Mutating an antibody Fv against an mRNA interferase

The surface this Fv covers on its target, an mRNA interferase from Chloroflexota, is mostly strands and loops, with acidic, basic and nonpolar side chains close together. Every structure and binding effect described here is calculated, not measured.

Target sequence: MARAPLRGEVWTVDLSPTRGDEQDLIRPAVVISSDSFNRSAAGLVMVLPVTRTRREIPFHVEVRPPEGGLRSTSYVLCDQIRTVAKERLGARRGEIAAMTMNRVAERLRVLLEL

Starting Fv: VH: EVQLQQSGPVLVKPGASVKISCKASGYTFTDYNMHWVRQSNGKSLEWIGRIIPKSGSTSYKHNFKDKASLTVDKSSSTAYMELHSLTSEDSAVYYCARRYLDYWGQGTTLTVSS VL: QAVVTQESALTTSPGETVTLTCRSSTGAVDDDLPANWVQEKPDHLFTGLIAGNDIRLPGVPARFSGSLIGDKAALTITGAQTEDEAIYFCALWSPDTIVFGGGTKLTVL

Predicted starting complex, target first:
């Protein structure tokens, strides 16, 4: 990885292991951890998975192409925070808009009572 | 260097069971799921199932769930596949492959003949 | 059960760019049904190339890249070399199974 990922960027991420007996999963994810944390010696980033599957859950934030380098209407899964090693990041897909990141942040504040 | 070393070729009669081994080296065995795949007549590949070495949890393709049993021995970094109630249709080359199918064993030829 | 379809054979020349494709009978290949690509060389030598549609696996030469083109997965070899002559399998990675295509024989002349 040439440089540290930045908050708001969309990267392909190896999210394995996922849940118990499920297949390992690689998919787009939004970086939500701060730029300083992403550069830190911890070697970690915090991400939210992105899916094309609409489940009509209030904490899923819609993103339309071409935002974030996404090819189809997609949903940021704010209820599925993952902390992963930076080595699990693959290709950088792009960056979501500030307004979209604000919507993501609001969902996280509600979920985490911040 | 990642290596997957499989047990040697097997000749058995119909109705028998066989246990194929796959010894892993060059990486932390419990960090990577192990998949099993067969290749019939040098052509098509079929996924059989996978095992999560850390927990022993398994998943199988539907047509193999009564045919195959996957296990691991963490202390020897070895995965096993037992095949049951063999018929001539089970004659194939069987492979272990590490998660995302990045590294493969050399294959184990199974011949079932009367 | 999905049927995964690949070109049966393709021919290219050293230095050329060639693209192999992979499609599913049950829907689009996408981020929720990603493709892996595997190379089989003579003597049953299998090596993984691409996972998750576009992640190049460790040690894989940079000339190999994965992508989505429309509703299909694609493996592109930019600047094919004679050692790239092989069979290439696509594997669709669903939540509870993996389905292989029939493989594409690539000839480099």

H: and L: mark the binder's heavy and light chains, each numbered sequentially; unprefixed residues belong to the target. Initially, the heavy chain meets Asp14, Ser16 and Asp24, while aspartates in CDR-L1 pair with Arg27, Arg52 and Arg93. This design is the current lead until a mutant outranks it.

Looking at L:isoleucine 55 to aspartate, the predicted verdict is unfavorable. This CDR-L2 isoleucine rests against Thr12, Ile26 and Gly90, and the mutant cannot be placed reliably. Burying a charge there is probably costly.

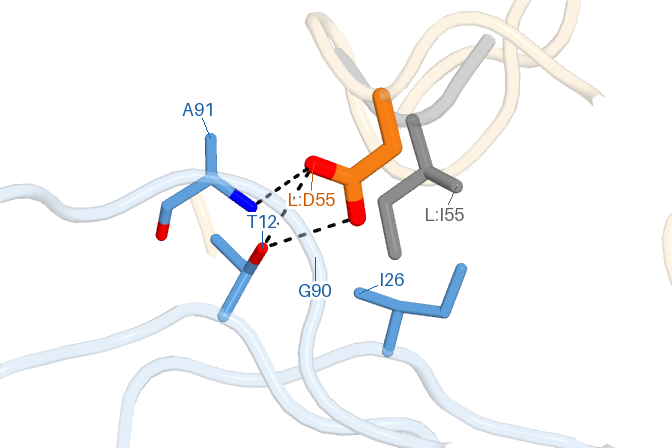
L:isoleucine 55 to aspartate near Thr12, Ile26 and Gly90, with the old side chain gray, the new one orange and target residues blue. Dashes in these pictures mark polar contacts in a single prediction; a bond that most other predictions lack is treated as absent in the text.

Relative to the current lead, H:arginine 99 to lysine, L:glycine 52 to leucine and L:tryptophan 93 to arginine together weaken the predicted association. The original residues respectively hydrogen-bond to Ser16, graze Ile26, and lie against Gln23 while bonding to the Asp24 backbone. No dependable complex emerges, and the blame cannot be divided.

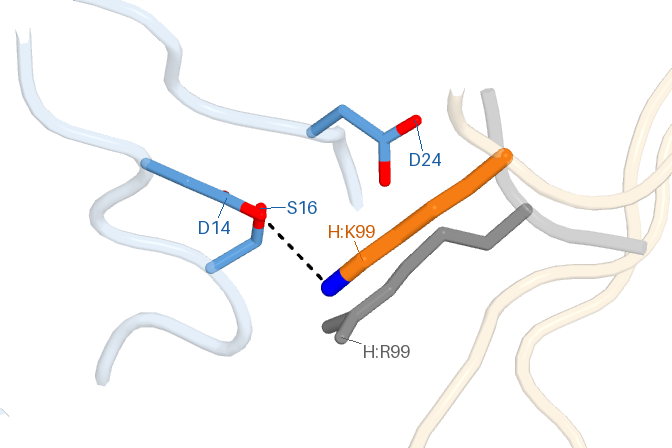
H:arginine 99 to lysine, with Asp14, Ser16 and Asp24.

L:glycine in place of aspartate 54 weakens modelled binding. This CDR-L2 aspartate only brushes Thr12 and Arg93, yet without it the placement becomes uncertain. Such light contacts hardly explain the loss.

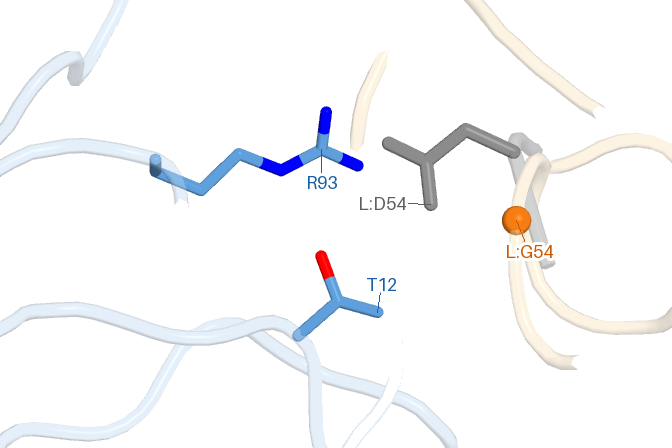
L:aspartate 54 to glycine, with Thr12 and Arg93.

Should we combine H:asparagine 33 to aspartate, H:tyrosine 100 to phenylalanine and L:isoleucine 98 to threonine, recognition is expected to deteriorate. H:Asn33 hydrogen-bonds to Asp24 and H:Tyr100 to Asp14, while L:Ile98 skims Gln23. The mutant's position is unresolved, but removing a hydroxyl and adding negative charge beside acids could both hurt.

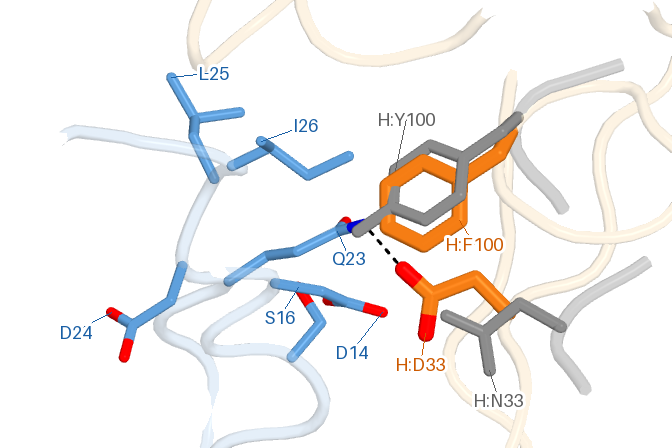
H:tyrosine 100 to phenylalanine and H:asparagine 33 to aspartate, with Asp14, Asp24 and Ile26.

For H:serine 57 to tyrosine, predicted binding deteriorates. The CDR-H2 serine just reaches Asp21, and the mutant has no trustworthy placement. The ring may be too bulky here.

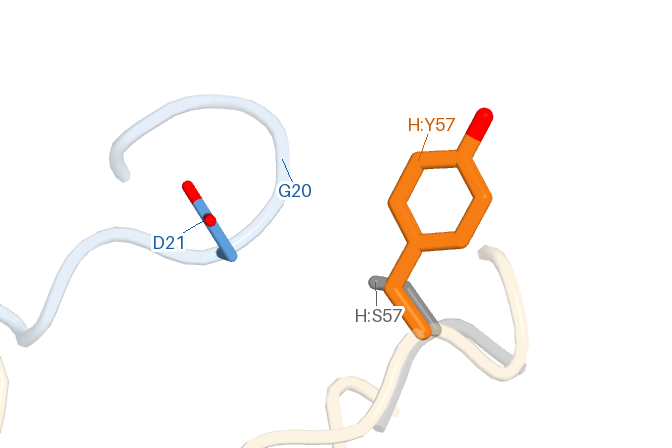
H:serine 57 to tyrosine, with Gly20 and Asp21.

Looking at L:aspartate 31 to phenylalanine, the computed verdict is favorable. The aspartate touches Pro28 and pairs with Arg93; the ring lies against Pro28 and Arg52, while L:Asp30 switches its salt bridge from Arg52 to Arg93. Proline and an arginine's aliphatic stem plausibly suit an aromatic neighbor. This mutant becomes the current lead.

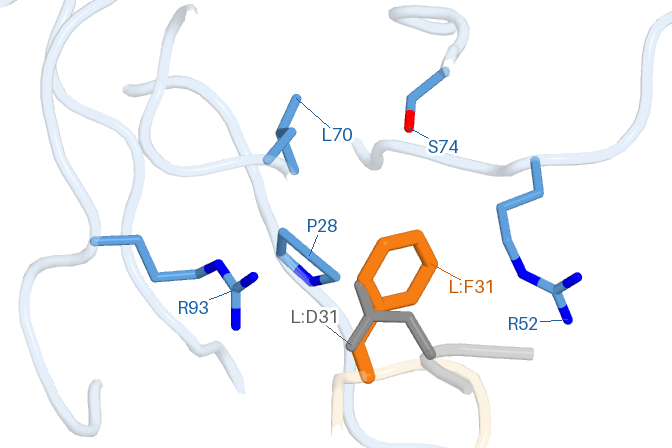
L:aspartate 31 to phenylalanine, with Pro28, Arg52 and Arg93.

Against that lead, L:aspartate 30 to glycine, L:phenylalanine 31 to asparagine and L:aspartate 32 to serine greatly weaken the predicted association. They remove the ring and the carboxylates paired with Arg93 and Arg52, and no credible arrangement remains. CDR-L1 seems important, though the individual contributions are unresolved.

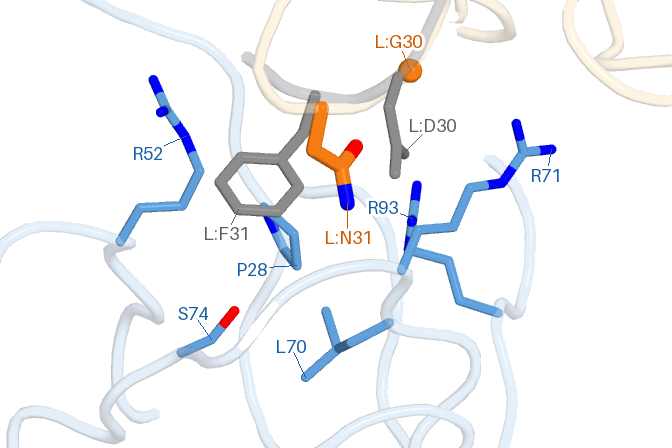
L:phenylalanine 31 to asparagine and L:aspartate 30 to glycine, overlaid on the earlier design's pose, with Pro28, Arg52 and Arg93.

Changing L:isoleucine 55 to leucine strengthens modelled binding. The isoleucine now touches Thr12, Asp14 and Ile26; leucine keeps only Ile26, while H:Tyr100 settles against Asp24. The contacts do not readily explain the gain, though leucine's branching may fit better. The mutation is carried forward.

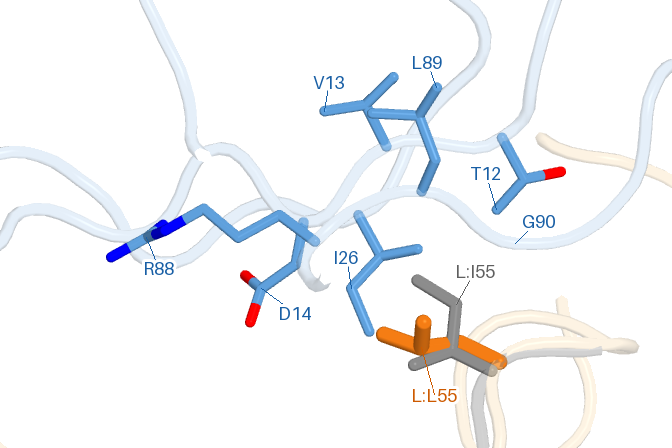
L:isoleucine 55 to leucine, with Thr12, Asp14 and Ile26.

Should we introduce H:tyrosine 100 to histidine, L:proline 34 to glutamine and L:proline 95 to lysine, recognition is predicted to improve. In CDR-H3, histidine retains the Asp14 hydrogen bond and Ile26 contact but lets go of Asp24 and Leu25. Neither proline engages the target steadily, whereas L:Gln34 bonds to the Ile26 backbone and the L:Lys95 backbone bonds to Gln23. Unlike proline, both new residues can donate hydrogen bonds, which may help, but no mutation earns the credit alone. All three join the current lead.

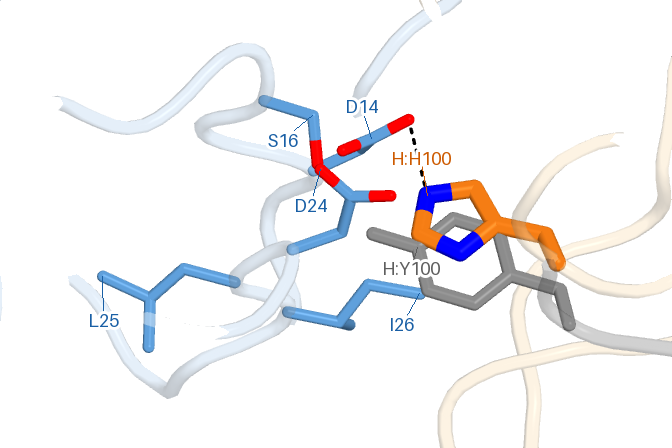
H:tyrosine 100 to histidine, with Asp14, Asp24 and Ile26.

For H:asparagine 33 to leucine, predicted binding is essentially unchanged. By now this CDR-H1 asparagine only grazes Asp24, and leucine makes no lasting contact, so little seems at stake. The asparagine stays.

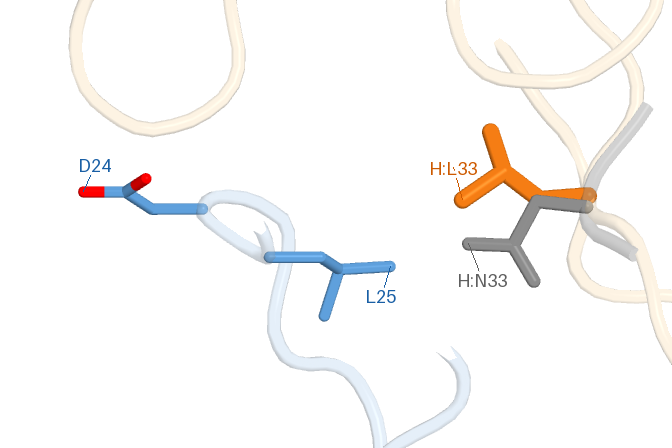
H:asparagine 33 to leucine, with Asp24 and Leu25.

Looking at H:serine 57 to glycine, the computed verdict is neutral. The serine's hydrogen bond to Asp21 disappears, along with the contact between H:Ile52 and Asp21 and the salt bridge between H:Arg99 and Asp24. These interactions apparently contribute little overall. The current lead stands.

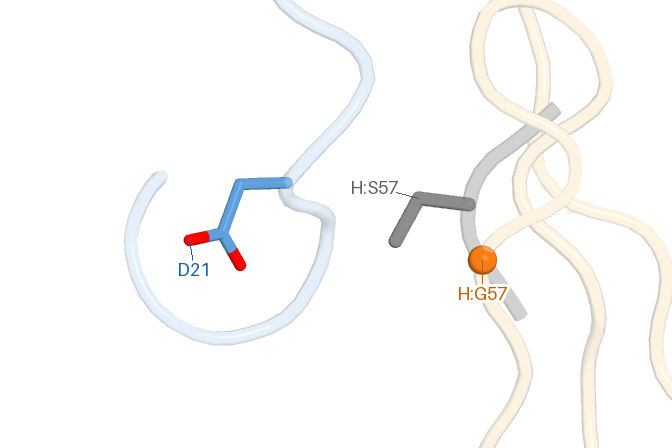
H:serine 57 to glycine, with Asp21.

Relative to the current lead, L:aspartate 54 to serine sharply weakens the predicted association. The aspartate now nestles against Thr12 and Ala91, hydrogen-bonding to the former and to the latter's backbone. Serine keeps those bonds but fits less closely against Thr12, and L:Phe31 and L:Trp93 slip from Arg27 and Gln23. The size of the loss suggests that the charge itself may matter, perhaps because Arg93 is nearby.

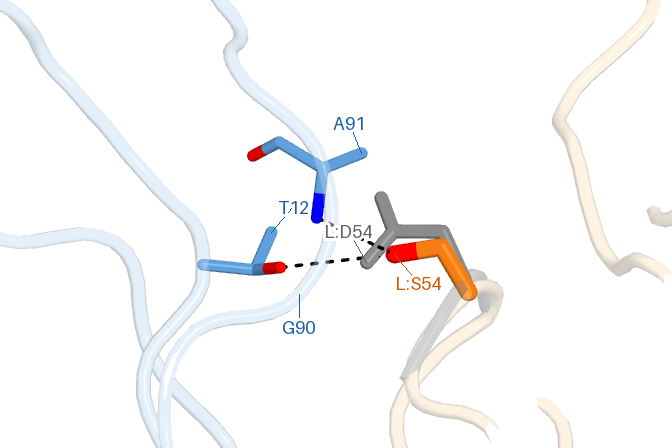
L:aspartate 54 to serine, with Thr12, Gly90 and Ala91.

Changing L:aspartate 54 to histidine weakens modelled binding severely. The Thr12 and Ala91 contacts give way to an undetermined arrangement. Histidine lacks the negative charge and may also crowd the site.

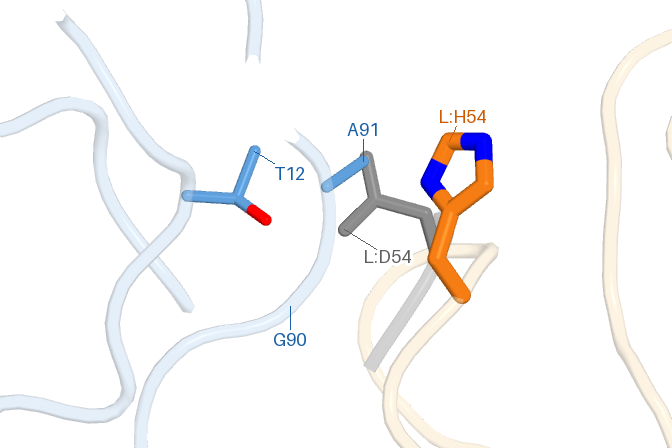
L:aspartate 54 to histidine, with Thr12, Gly90 and Ala91.

Should we change L:leucine 55 to methionine, recognition is expected to deteriorate. Leucine now sits against Asp14 and Gly90; methionine spreads across Thr12, Val13, Asp14 and Ile26. Meanwhile L:Asp54 loses its Ala91 backbone bond and L:Asp30 trades Arg93 for Arg52. The wider contact seems to come at the neighbors' expense.

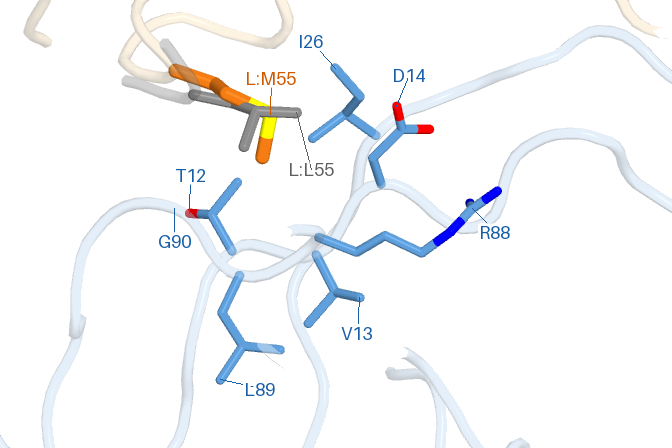
L:leucine 55 to methionine, with Thr12, Val13, Asp14 and Ile26.

For L:leucine 55 to asparagine, predicted binding falls steeply. Asparagine leaves Asp14 and Gly90, touches Ile26 and bonds to Thr12 and the Ala91 backbone. The Fv shifts, L:Asp54 loses Thr12, and Arg93 passes from L:Asp30 to L:Asp54. The amide appears to compete for its neighbor's partners.

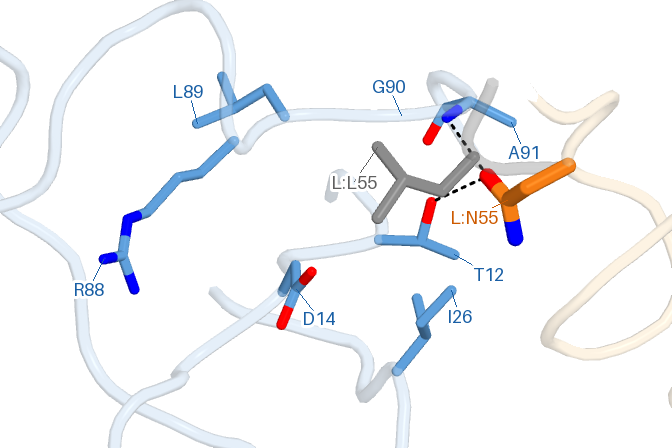
L:leucine 55 to asparagine, with Thr12, Ile26 and Ala91.

Looking at L:aspartate 32 to glutamate, L:aspartate 54 to asparagine and L:aspartate 96 to glycine, the computed verdict is strongly unfavorable. Glutamate keeps the Arg27 salt bridge but loses the one to Arg52. Asparagine holds Thr12 but releases Ala91, and position 96 still only skims Gln23. The result fits the earlier sensitivity of L:Asp54 without isolating it.

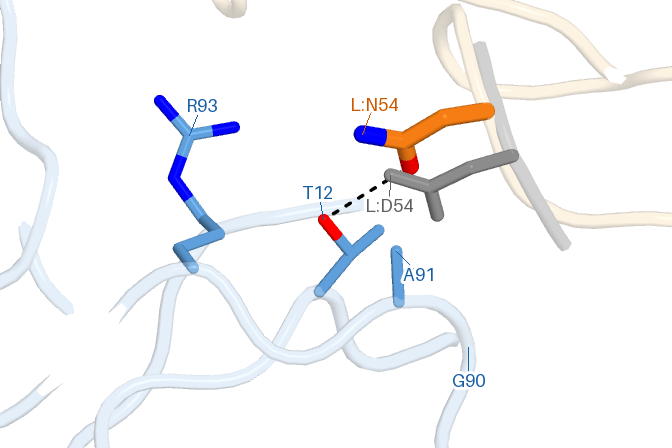
L:aspartate 54 to asparagine, with Thr12, Ala91 and Arg93.

Against the current lead, H:isoleucine 52 to tyrosine, L:leucine 55 to phenylalanine and L:aspartate 96 to tyrosine weaken the predicted association. H:Tyr52 exchanges Asp21 for Pro17, L:Phe55 adds contact with Ile26, Arg88 and Leu89, and L:Tyr96 remains marginal at Gln23. Again L:Asp54 loses its Ala91 backbone bond, a possible cause, though any of the mutations could contribute.

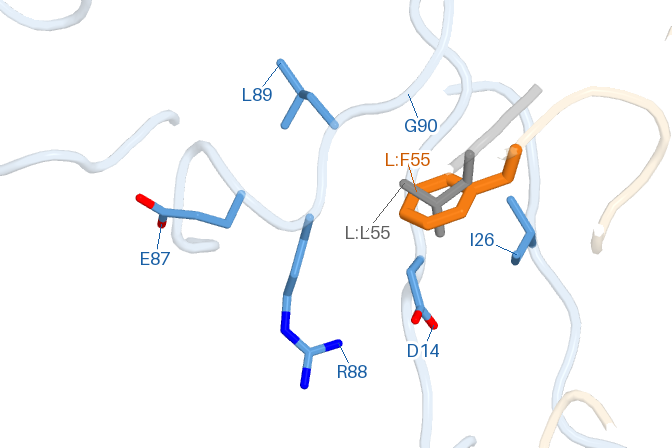
L:leucine 55 to phenylalanine, with Asp14, Ile26, Arg88 and Leu89.

Changing H:histidine 100 to isoleucine leaves modelled binding about as it is. The Asp14 hydrogen bond goes, isoleucine only brushes Asp24 and Ile26, and L:Asp32 loses its Arg27 salt bridge. H:Arg99 picks up Asp14 and bonds to Ser16, which may compensate. The histidine stays.

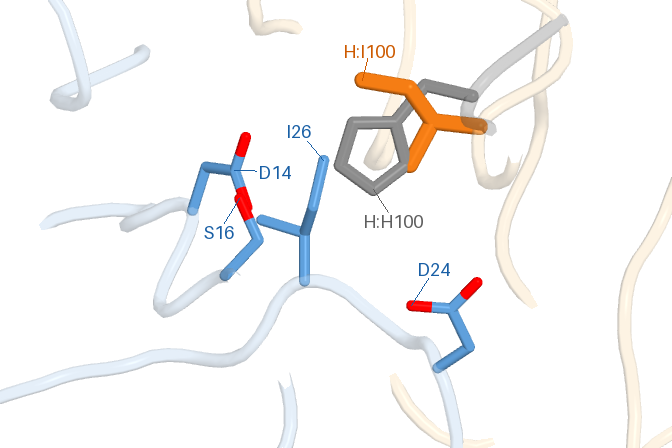
H:histidine 100 to isoleucine, with Asp14, Ser16, Asp24 and Ile26.

The best design therefore carries H:His100, L:Phe31, L:Gln34, L:Leu55 and L:Lys95. It is predicted to bind far better than the starting Fv, with moderate confidence in the modelled interface.

Final Fv: VH: EVQLQQSGPVLVKPGASVKISCKASGYTFTDYNMHWVRQSNGKSLEWIGRIIPKSGSTSYKHNFKDKASLTVDKSSSTAYMELHSLTSEDSAVYYCARRHLDYWGQGTTLTVSS VL: QAVVTQESALTTSPGETVTLTCRSSTGAVDFDLQANWVQEKPDHLFTGLIAGNDLRLPGVPARFSGSLIGDKAALTITGAQTEDEAIYFCALWSKDTIVFGGGTKLTVL

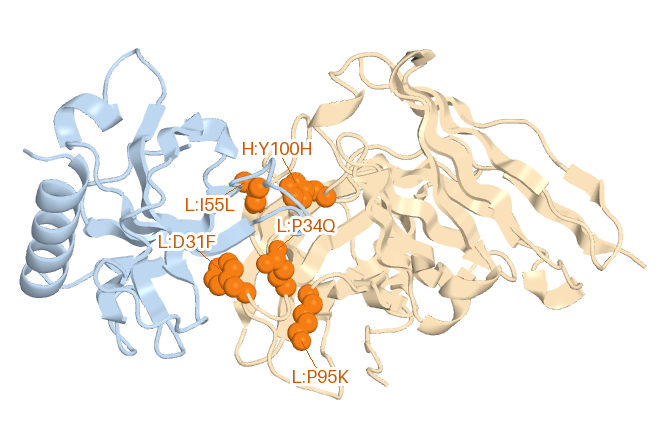
The final complex, with the target pale blue, the binder pale orange and side chains that differ from the start as orange spheres.

The predictions favor a binder anchored through its light chain. Position L:54 wants aspartate against Thr12 and Ala91, and L:55 wants leucine, a compact nonpolar side chain, beside Asp14 and Gly90. In CDR-L1, they favor an aromatic ring at L:31 over Pro28, flanked by aspartates that meet Arg27, Arg52 and Arg93. L:Gln34, L:Lys95 and H:His100 are supported only as a group. The heavy chain looks more forgiving at positions 33, 57 and 100, although tyrosine at 57 is disfavored. The models argue against replacing L:Asp54, stripping CDR-L1 of its ring and charges, or putting a polar or longer side chain at L:55, where added contacts can disturb the neighboring aspartate.